# Design review: a nanobody against a bacterial nuclear transport factor 2 family protein

Target, a bacterial nuclear transport factor 2 family protein: MSNQHITRPDIDQLLAFLPKFEDPGFEPIERWAGGTQASGALTWPYPIYAPEVMAFFSLAGQLPWNDYSYNPAEAGAMLQDDVLIASASFDQIRVMLTGCVRGERFSDGYWGAVLREGRIQLILRRLAALRDTVP

Starting nanobody (VHH): EVQLVESGGGLVQAGGSLRLSCAASGFTVSEYKMYWYRQAPGKQRVVVASIFTTGYPAYSNSVKGRFTISRDNAKNTVYLQMNSLKPEDTAVYYCARPGPGGGKDDKHWGQGTQVTVSS

The site had two main parts. On one side, the target loop containing P24, G25, F26 and E27 met nanobody residues from all three CDRs and the framework. On the other, the largely helical target stretch from L115 to R125 lay against CDR2, with target D82 alongside. CDR3 also reached target R116 and a strand carrying target W32.

All structures and outcomes described here were computed with a structural model and, though plausible, have not been verified by measurement. Residues are numbered sequentially along each chain rather than by an antibody scheme. Each variant was made from, and compared with, the best design up to that point, called the working design.

## 1. Y35→H

The CDR1 mutation Y35→H was predicted to diminish binding sharply. The tyrosine had formed a hydrogen bond with target E27, and the model could not place the histidine variant on the target with confidence. Histidine can also donate a hydrogen bond, but it is shorter and may have fallen short of the carboxylate. The starting nanobody remained the working design.

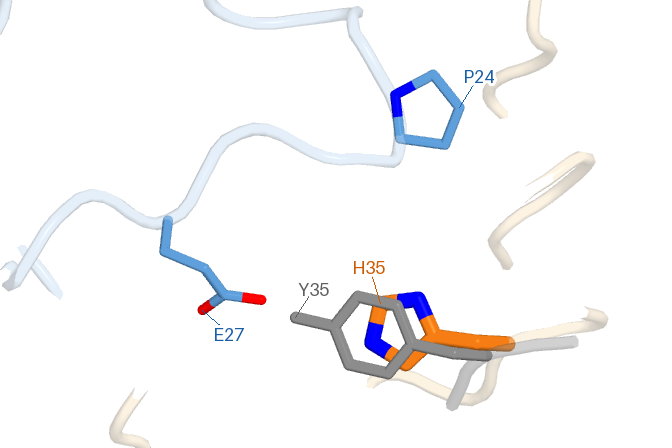
Y35→H near target P24 and E27, with the old side chain in gray, the new one in orange and target residues in blue. Each close-up shows one of several predicted models, with close polar atoms joined by dashes; only those that persist from model to model count as bonds in the text.

## 2. Y56→L + G102→E

With Y56→L + G102→E, in CDR2 and CDR3 respectively, the nanobody was predicted to bind more tightly. Y56 had rested against target E22 and R125 and hydrogen-bonded to both. Leucine gave up those bonds and settled against Q121 and L122 on the target helix. At nanobody position 102, a hydrogen bond from the glycine backbone to target R116 gave way to a salt bridge between the new glutamate and that arginine.

Both changes made chemical sense, since one brought two leucines together and the other paired opposite charges. Neither was tested alone, so the gain could not be divided between them. Both entered the working design.

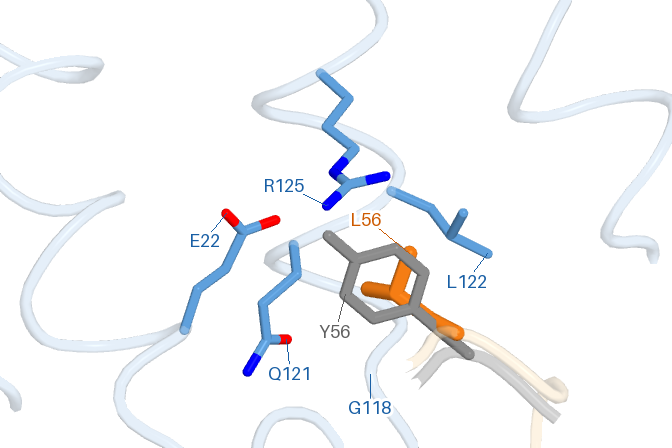
Y56→L with target E22, G118, Q121, L122 and R125.

## 3. T53→N + T54→K

The CDR2 pair T53→N + T54→K gave a variant predicted to bind far more weakly. T53 had leaned on target E117. T54 had fitted against target D82, R119 and L122 and made hydrogen bonds to the E117 backbone, one of them through its own backbone. No reliable complex emerged for the variant. A long lysine may have crowded that niche, or asparagine may have disturbed the loop beside it. Both threonines were kept.

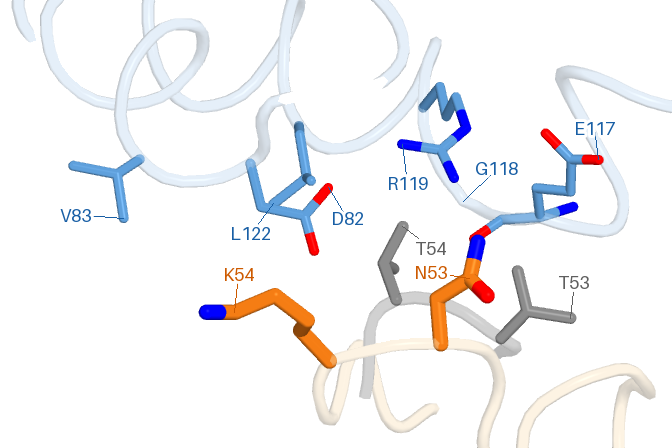
T53→N + T54→K laid onto the working design's pose, near target D82, E117, R119 and L122.

## 4. G101→D

In CDR3, G101→D was predicted to diminish binding greatly. The glycine only grazed target W32 in the working design, and the variant's position was uncertain, so the contacts did not explain the loss. One possibility is that a negative charge at this spot was unwelcome near a target segment that includes E27 and E30. The mutation was dropped.

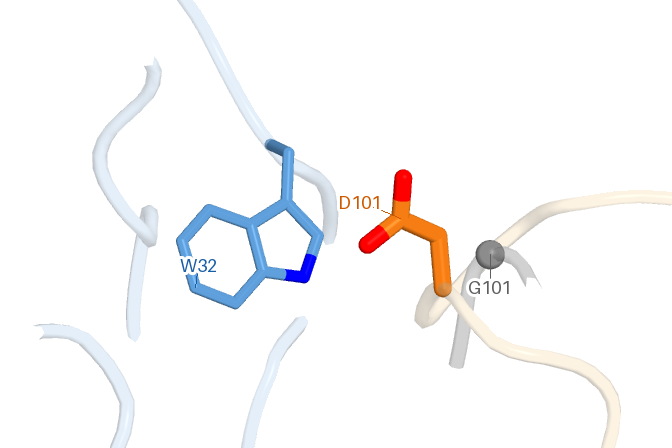
G101→D superimposed on the working design's pose, beside target W32.

## 5. S50→D

Much weaker binding was predicted for S50→D in CDR2. The serine had sat against target P24 and hydrogen-bonded to its backbone, whereas the aspartate variant found no dependable binding mode. A proline backbone offers only a carbonyl oxygen for hydrogen bonding, so its partner must be a donor. Charged aspartate cannot fill that role and probably repelled the oxygen instead. S50 stayed.

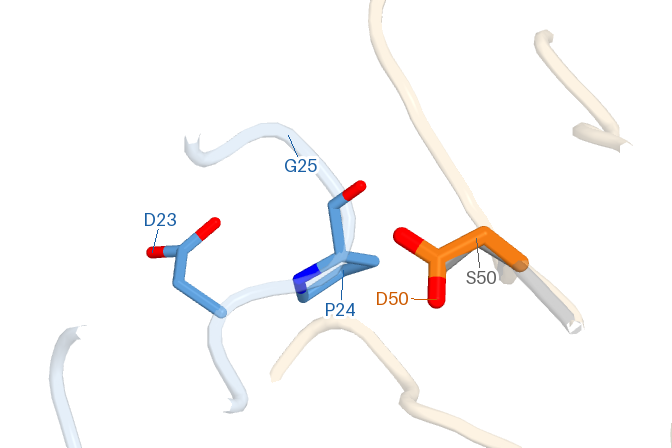
S50→D laid onto the working design's pose, with target D23, P24 and G25.

## 6. S50→G

The S50→G variant was predicted to bind far more weakly, and it too could not be docked with confidence. Glycine added neither charge nor bulk, but it removed the side chain that had touched target P24. Taken with the aspartate result, this suggested that the small hydroxyl donor contributed in its own right, though extra backbone flexibility may also have played a part. The working design was unchanged.

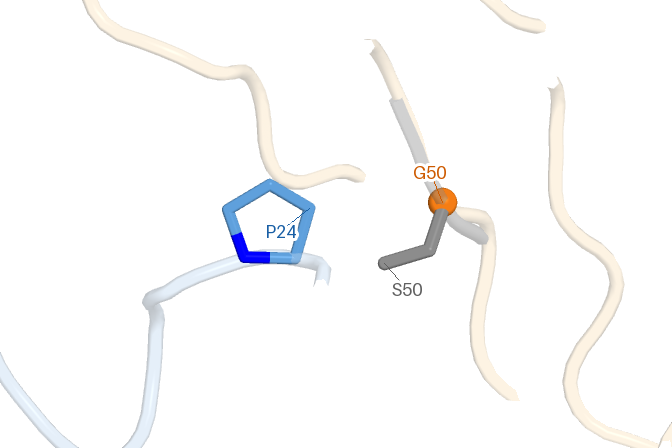
S50→G overlaid on the working design's pose, next to target P24.

## 7. Y35→F

Y35→F, which removed only a hydroxyl group from CDR1, was predicted to diminish binding severely. Phenylalanine kept the ring but could not make the hydrogen bond to target E27, and the model produced no convincing complex. Since histidine had not served either, the position appeared to need a donor held at the full reach of tyrosine. Y35 was retained.

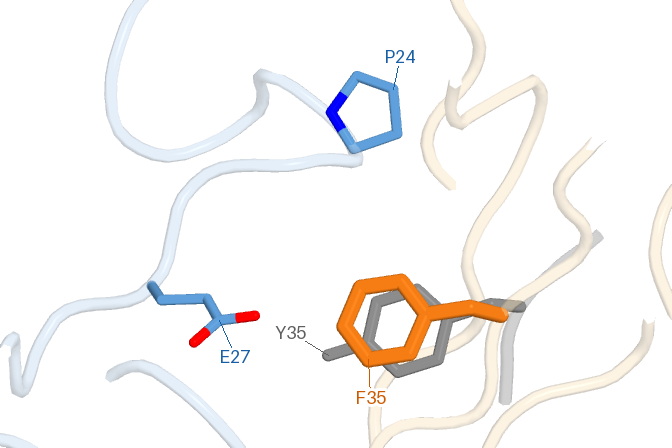
Y35→F beside target P24 and E27.

## 8. T53→I

With T53→I in CDR2, the nanobody was predicted to bind much more weakly. The threonine had lain against target E117, while the variant had no trustworthy pose from which to read new contacts. Isoleucine keeps the branched shape of threonine but is larger and wholly nonpolar, which may have suited a close approach to glutamate poorly. It was not carried forward.

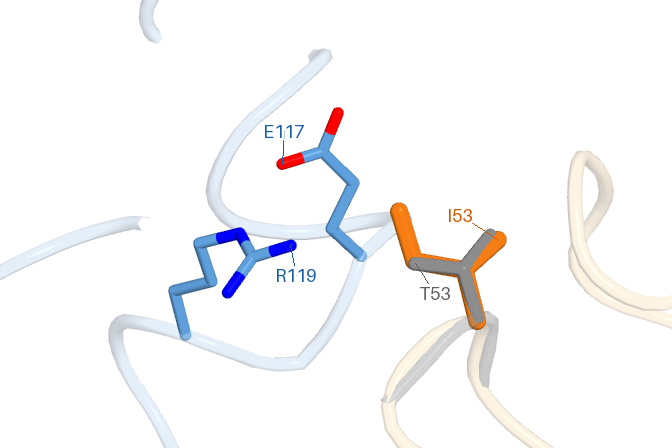
T53→I placed on the working design's pose, near target E117 and R119.

## 9. K107→N

The CDR3 mutation K107→N was predicted to diminish binding by a wide margin. The lysine had formed a salt bridge with target E27, the same glutamate that accepted a hydrogen bond from nanobody Y35. The model could not settle the variant on the target. Asparagine is shorter and neutral, so loss of the charge pair was the likeliest cause. K107 remained.

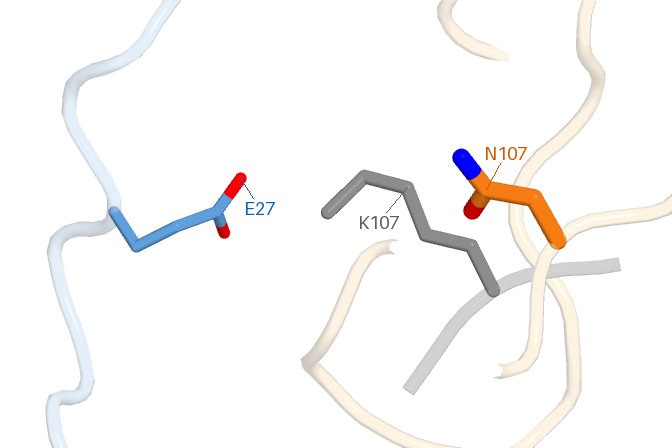
K107→N with target E27.

## 10. Y35→H + F52→Y

Combining Y35→H + F52→Y, across CDR1 and CDR2, led to far weaker predicted binding. Y35 had bonded to target E27, and F52 had covered target R116, E117, G118 and Q121. The variant's placement was unreliable. Y35→H had already caused a large predicted loss in the starting design and could account for this one, which left the effect of tyrosine at position 52 unknown. Neither mutation was adopted.

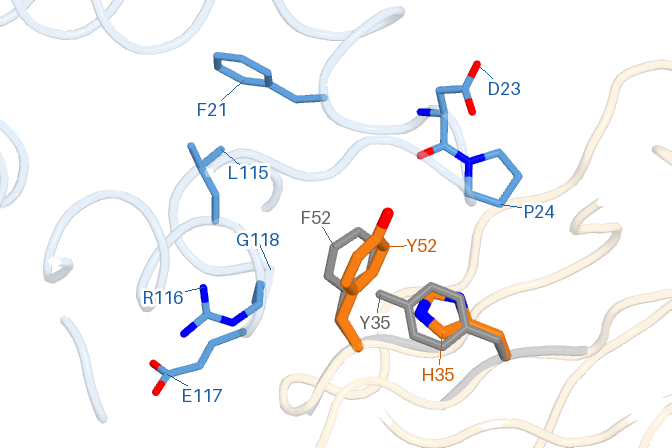
Y35→H + F52→Y laid onto the working design's pose, with target F21, D23, P24 and L115 through G118.

## 11. K33→S + A58→R

K33→S + A58→R, in CDR1 and CDR2, was predicted to diminish binding steeply. K33 had hydrogen-bonded to the backbone of target P24 and F26, and A58 had rested on P24. No credible bound arrangement was found after the change. Serine was probably too short to span the two backbone groups, and arginine may have been too large beside the proline, but the variant did not separate these effects. The working design kept K33 and A58.

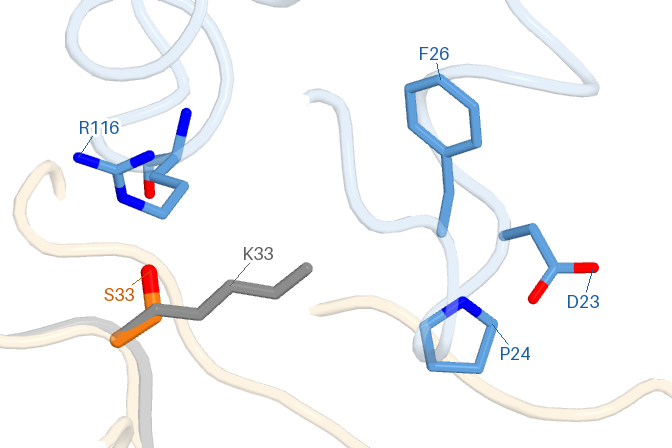
K33→S superimposed on the working design's pose, with target D23, P24, F26 and R116.

## 12. G103→T

In CDR3, G103→T was predicted to boost binding. The glycine had hardly reached target I29, whereas threonine lay against I29, E30 and R31, where the target loop runs into a strand. Elsewhere, nanobody K33 and E102 both gained packing against target R116. The added side chain probably filled unused space, and replacing a flexible glycine may also have steadied CDR3. T103 joined L56 and E102 in the working design.

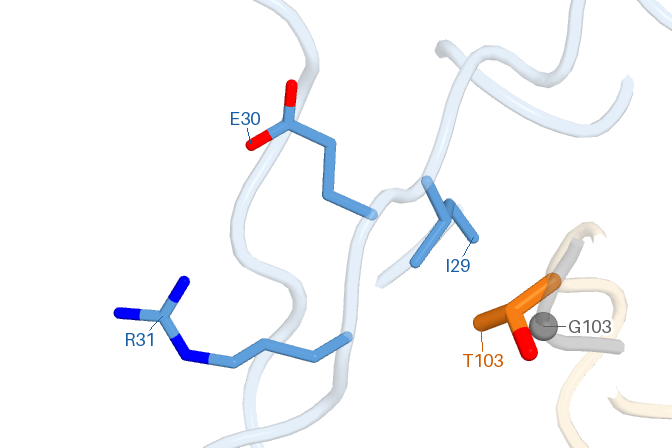
G103→T with target I29, E30 and R31.

## 13. T53→I with T103 present

T53→I, now made in the design carrying T103, was again predicted to diminish binding greatly. T53 had still been in contact with target E117, and the isoleucine variant again lacked a well-defined pose. The same result in two backgrounds pointed to a local problem of size or polarity that the CDR3 change did not relieve. The mutation was set aside.

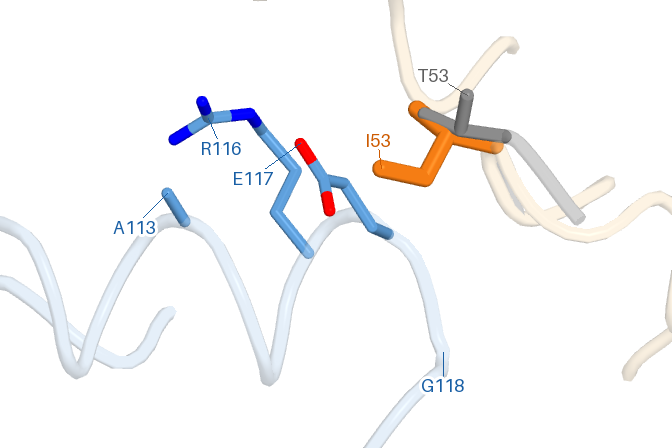
T53→I overlaid on the working design's pose, near target A113, R116, E117 and G118.

## 14. F52→R

The variant carrying F52→R in CDR2 was predicted to bind far more weakly. The phenyl ring had spread over target R116, E117, G118 and Q121, where the absence of a side chain on G118 likely let it lie close. With arginine, the model reached no confident fit. A flexible, charged side chain probably covered this patch poorly and may have been repelled by target R116. F52 was kept.

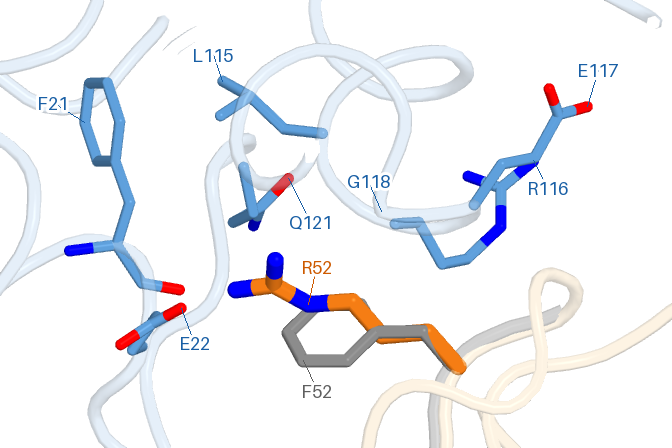
F52→R laid onto the working design's pose, among target F21, E22, L115 through G118 and Q121.

## 15. T53→N

On its own, T53→N was predicted to diminish binding sharply. The variant could not be positioned reliably, so it was unclear whether anything replaced the threonine's contact with target E117. Both polar asparagine and nonpolar isoleucine had now fared badly, suggesting that the compact shape of threonine, perhaps together with its hydroxyl, mattered more than polarity alone. This mutation could also have explained variant 3, leaving the effect of T54→K unresolved. T53 stayed in place.

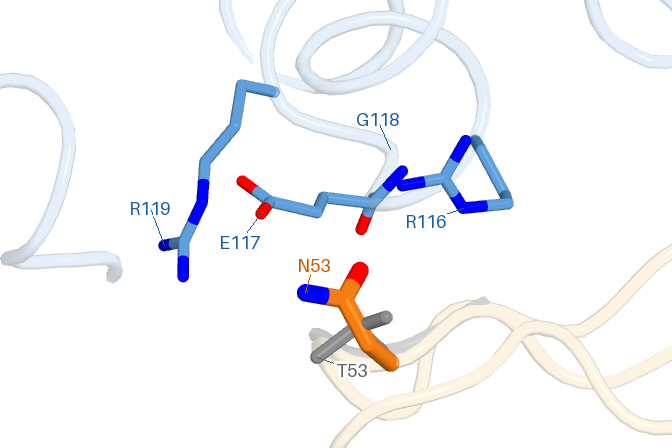
T53→N placed on the working design's pose, beside target R116, E117, G118 and R119.

## 16. G101→R

With G101→R in CDR3, the nanobody was predicted to bind more tightly. In the current working design, the glycine backbone had made a hydrogen bond to target W32. Arginine kept that bond and added no contact, so the contacts did not account for the gain. Longer-range attraction to the target's acidic residues was a plausible reason, consistent with the predicted loss for aspartate at the same position. R101 was carried forward.

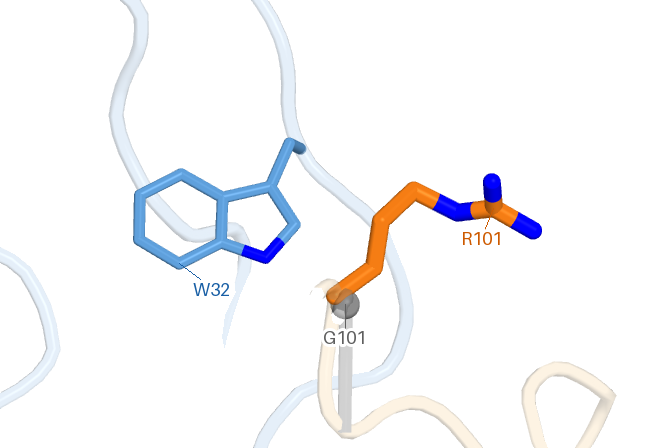
G101→R beside target W32.

## The final design

Variant 16 ranked highest overall, carrying Y56→L + G101→R + G102→E + G103→T. It was predicted to bind far more tightly than the starting nanobody, and its interface was modelled with moderate confidence.

Final nanobody: EVQLVESGGGLVQAGGSLRLSCAASGFTVSEYKMYWYRQAPGKQRVVVASIFTTGLPAYSNSVKGRFTISRDNAKNTVYLQMNSLKPEDTAVYYCARPGPRETKDDKHWGQGTQVTVSS

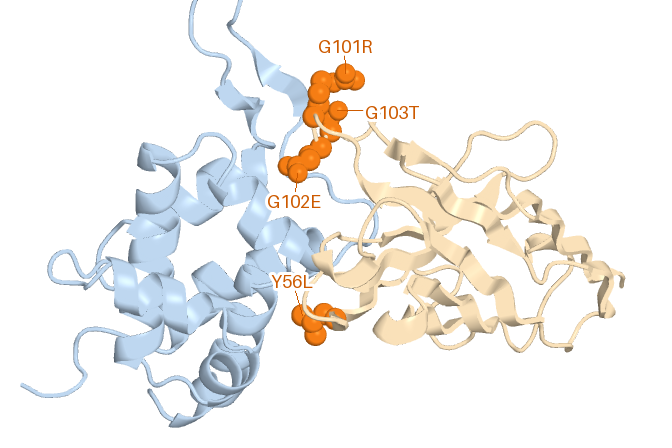
The whole final complex, with the target in pale blue, the nanobody in pale orange and the side chains that differ from the start as orange spheres.

## What this target wants from a binder

Along the target loop from P24 to E27, the predictions favored precisely placed hydrogen-bond donors and positive charge. Target E27 was served by both the hydroxyl of nanobody Y35 and the charge of K107, and the target P24 backbone by the small hydroxyl side chain of nanobody S50. Every single mutation at these three positions brought a large predicted loss. The long nanobody K33 and small A58 also met this loop, although they were only changed together.

Against the target helix, the predictions favored a closely fitted CDR2, with phenylalanine at 52 and threonine at 53. Nanobody T54 held the target E117 backbone but was never varied alone. Leucine at 56, against the helix, and glutamate at 102, opposite target R116, were favored as a pair.

The CDR3 glycines offered the most room for change. Threonine at 103 extended the interface to target I29 and E30, and arginine was preferred at 101. Charge preference was local, since an acid was accommodated at 102, where it had a partner, but strongly disfavored at 101.

The predictions argued against acids at nanobody positions 50 and 101, arginine at 52, larger replacements for T53, and any mutation that gave up a polar contact with target E27 or the P24 backbone.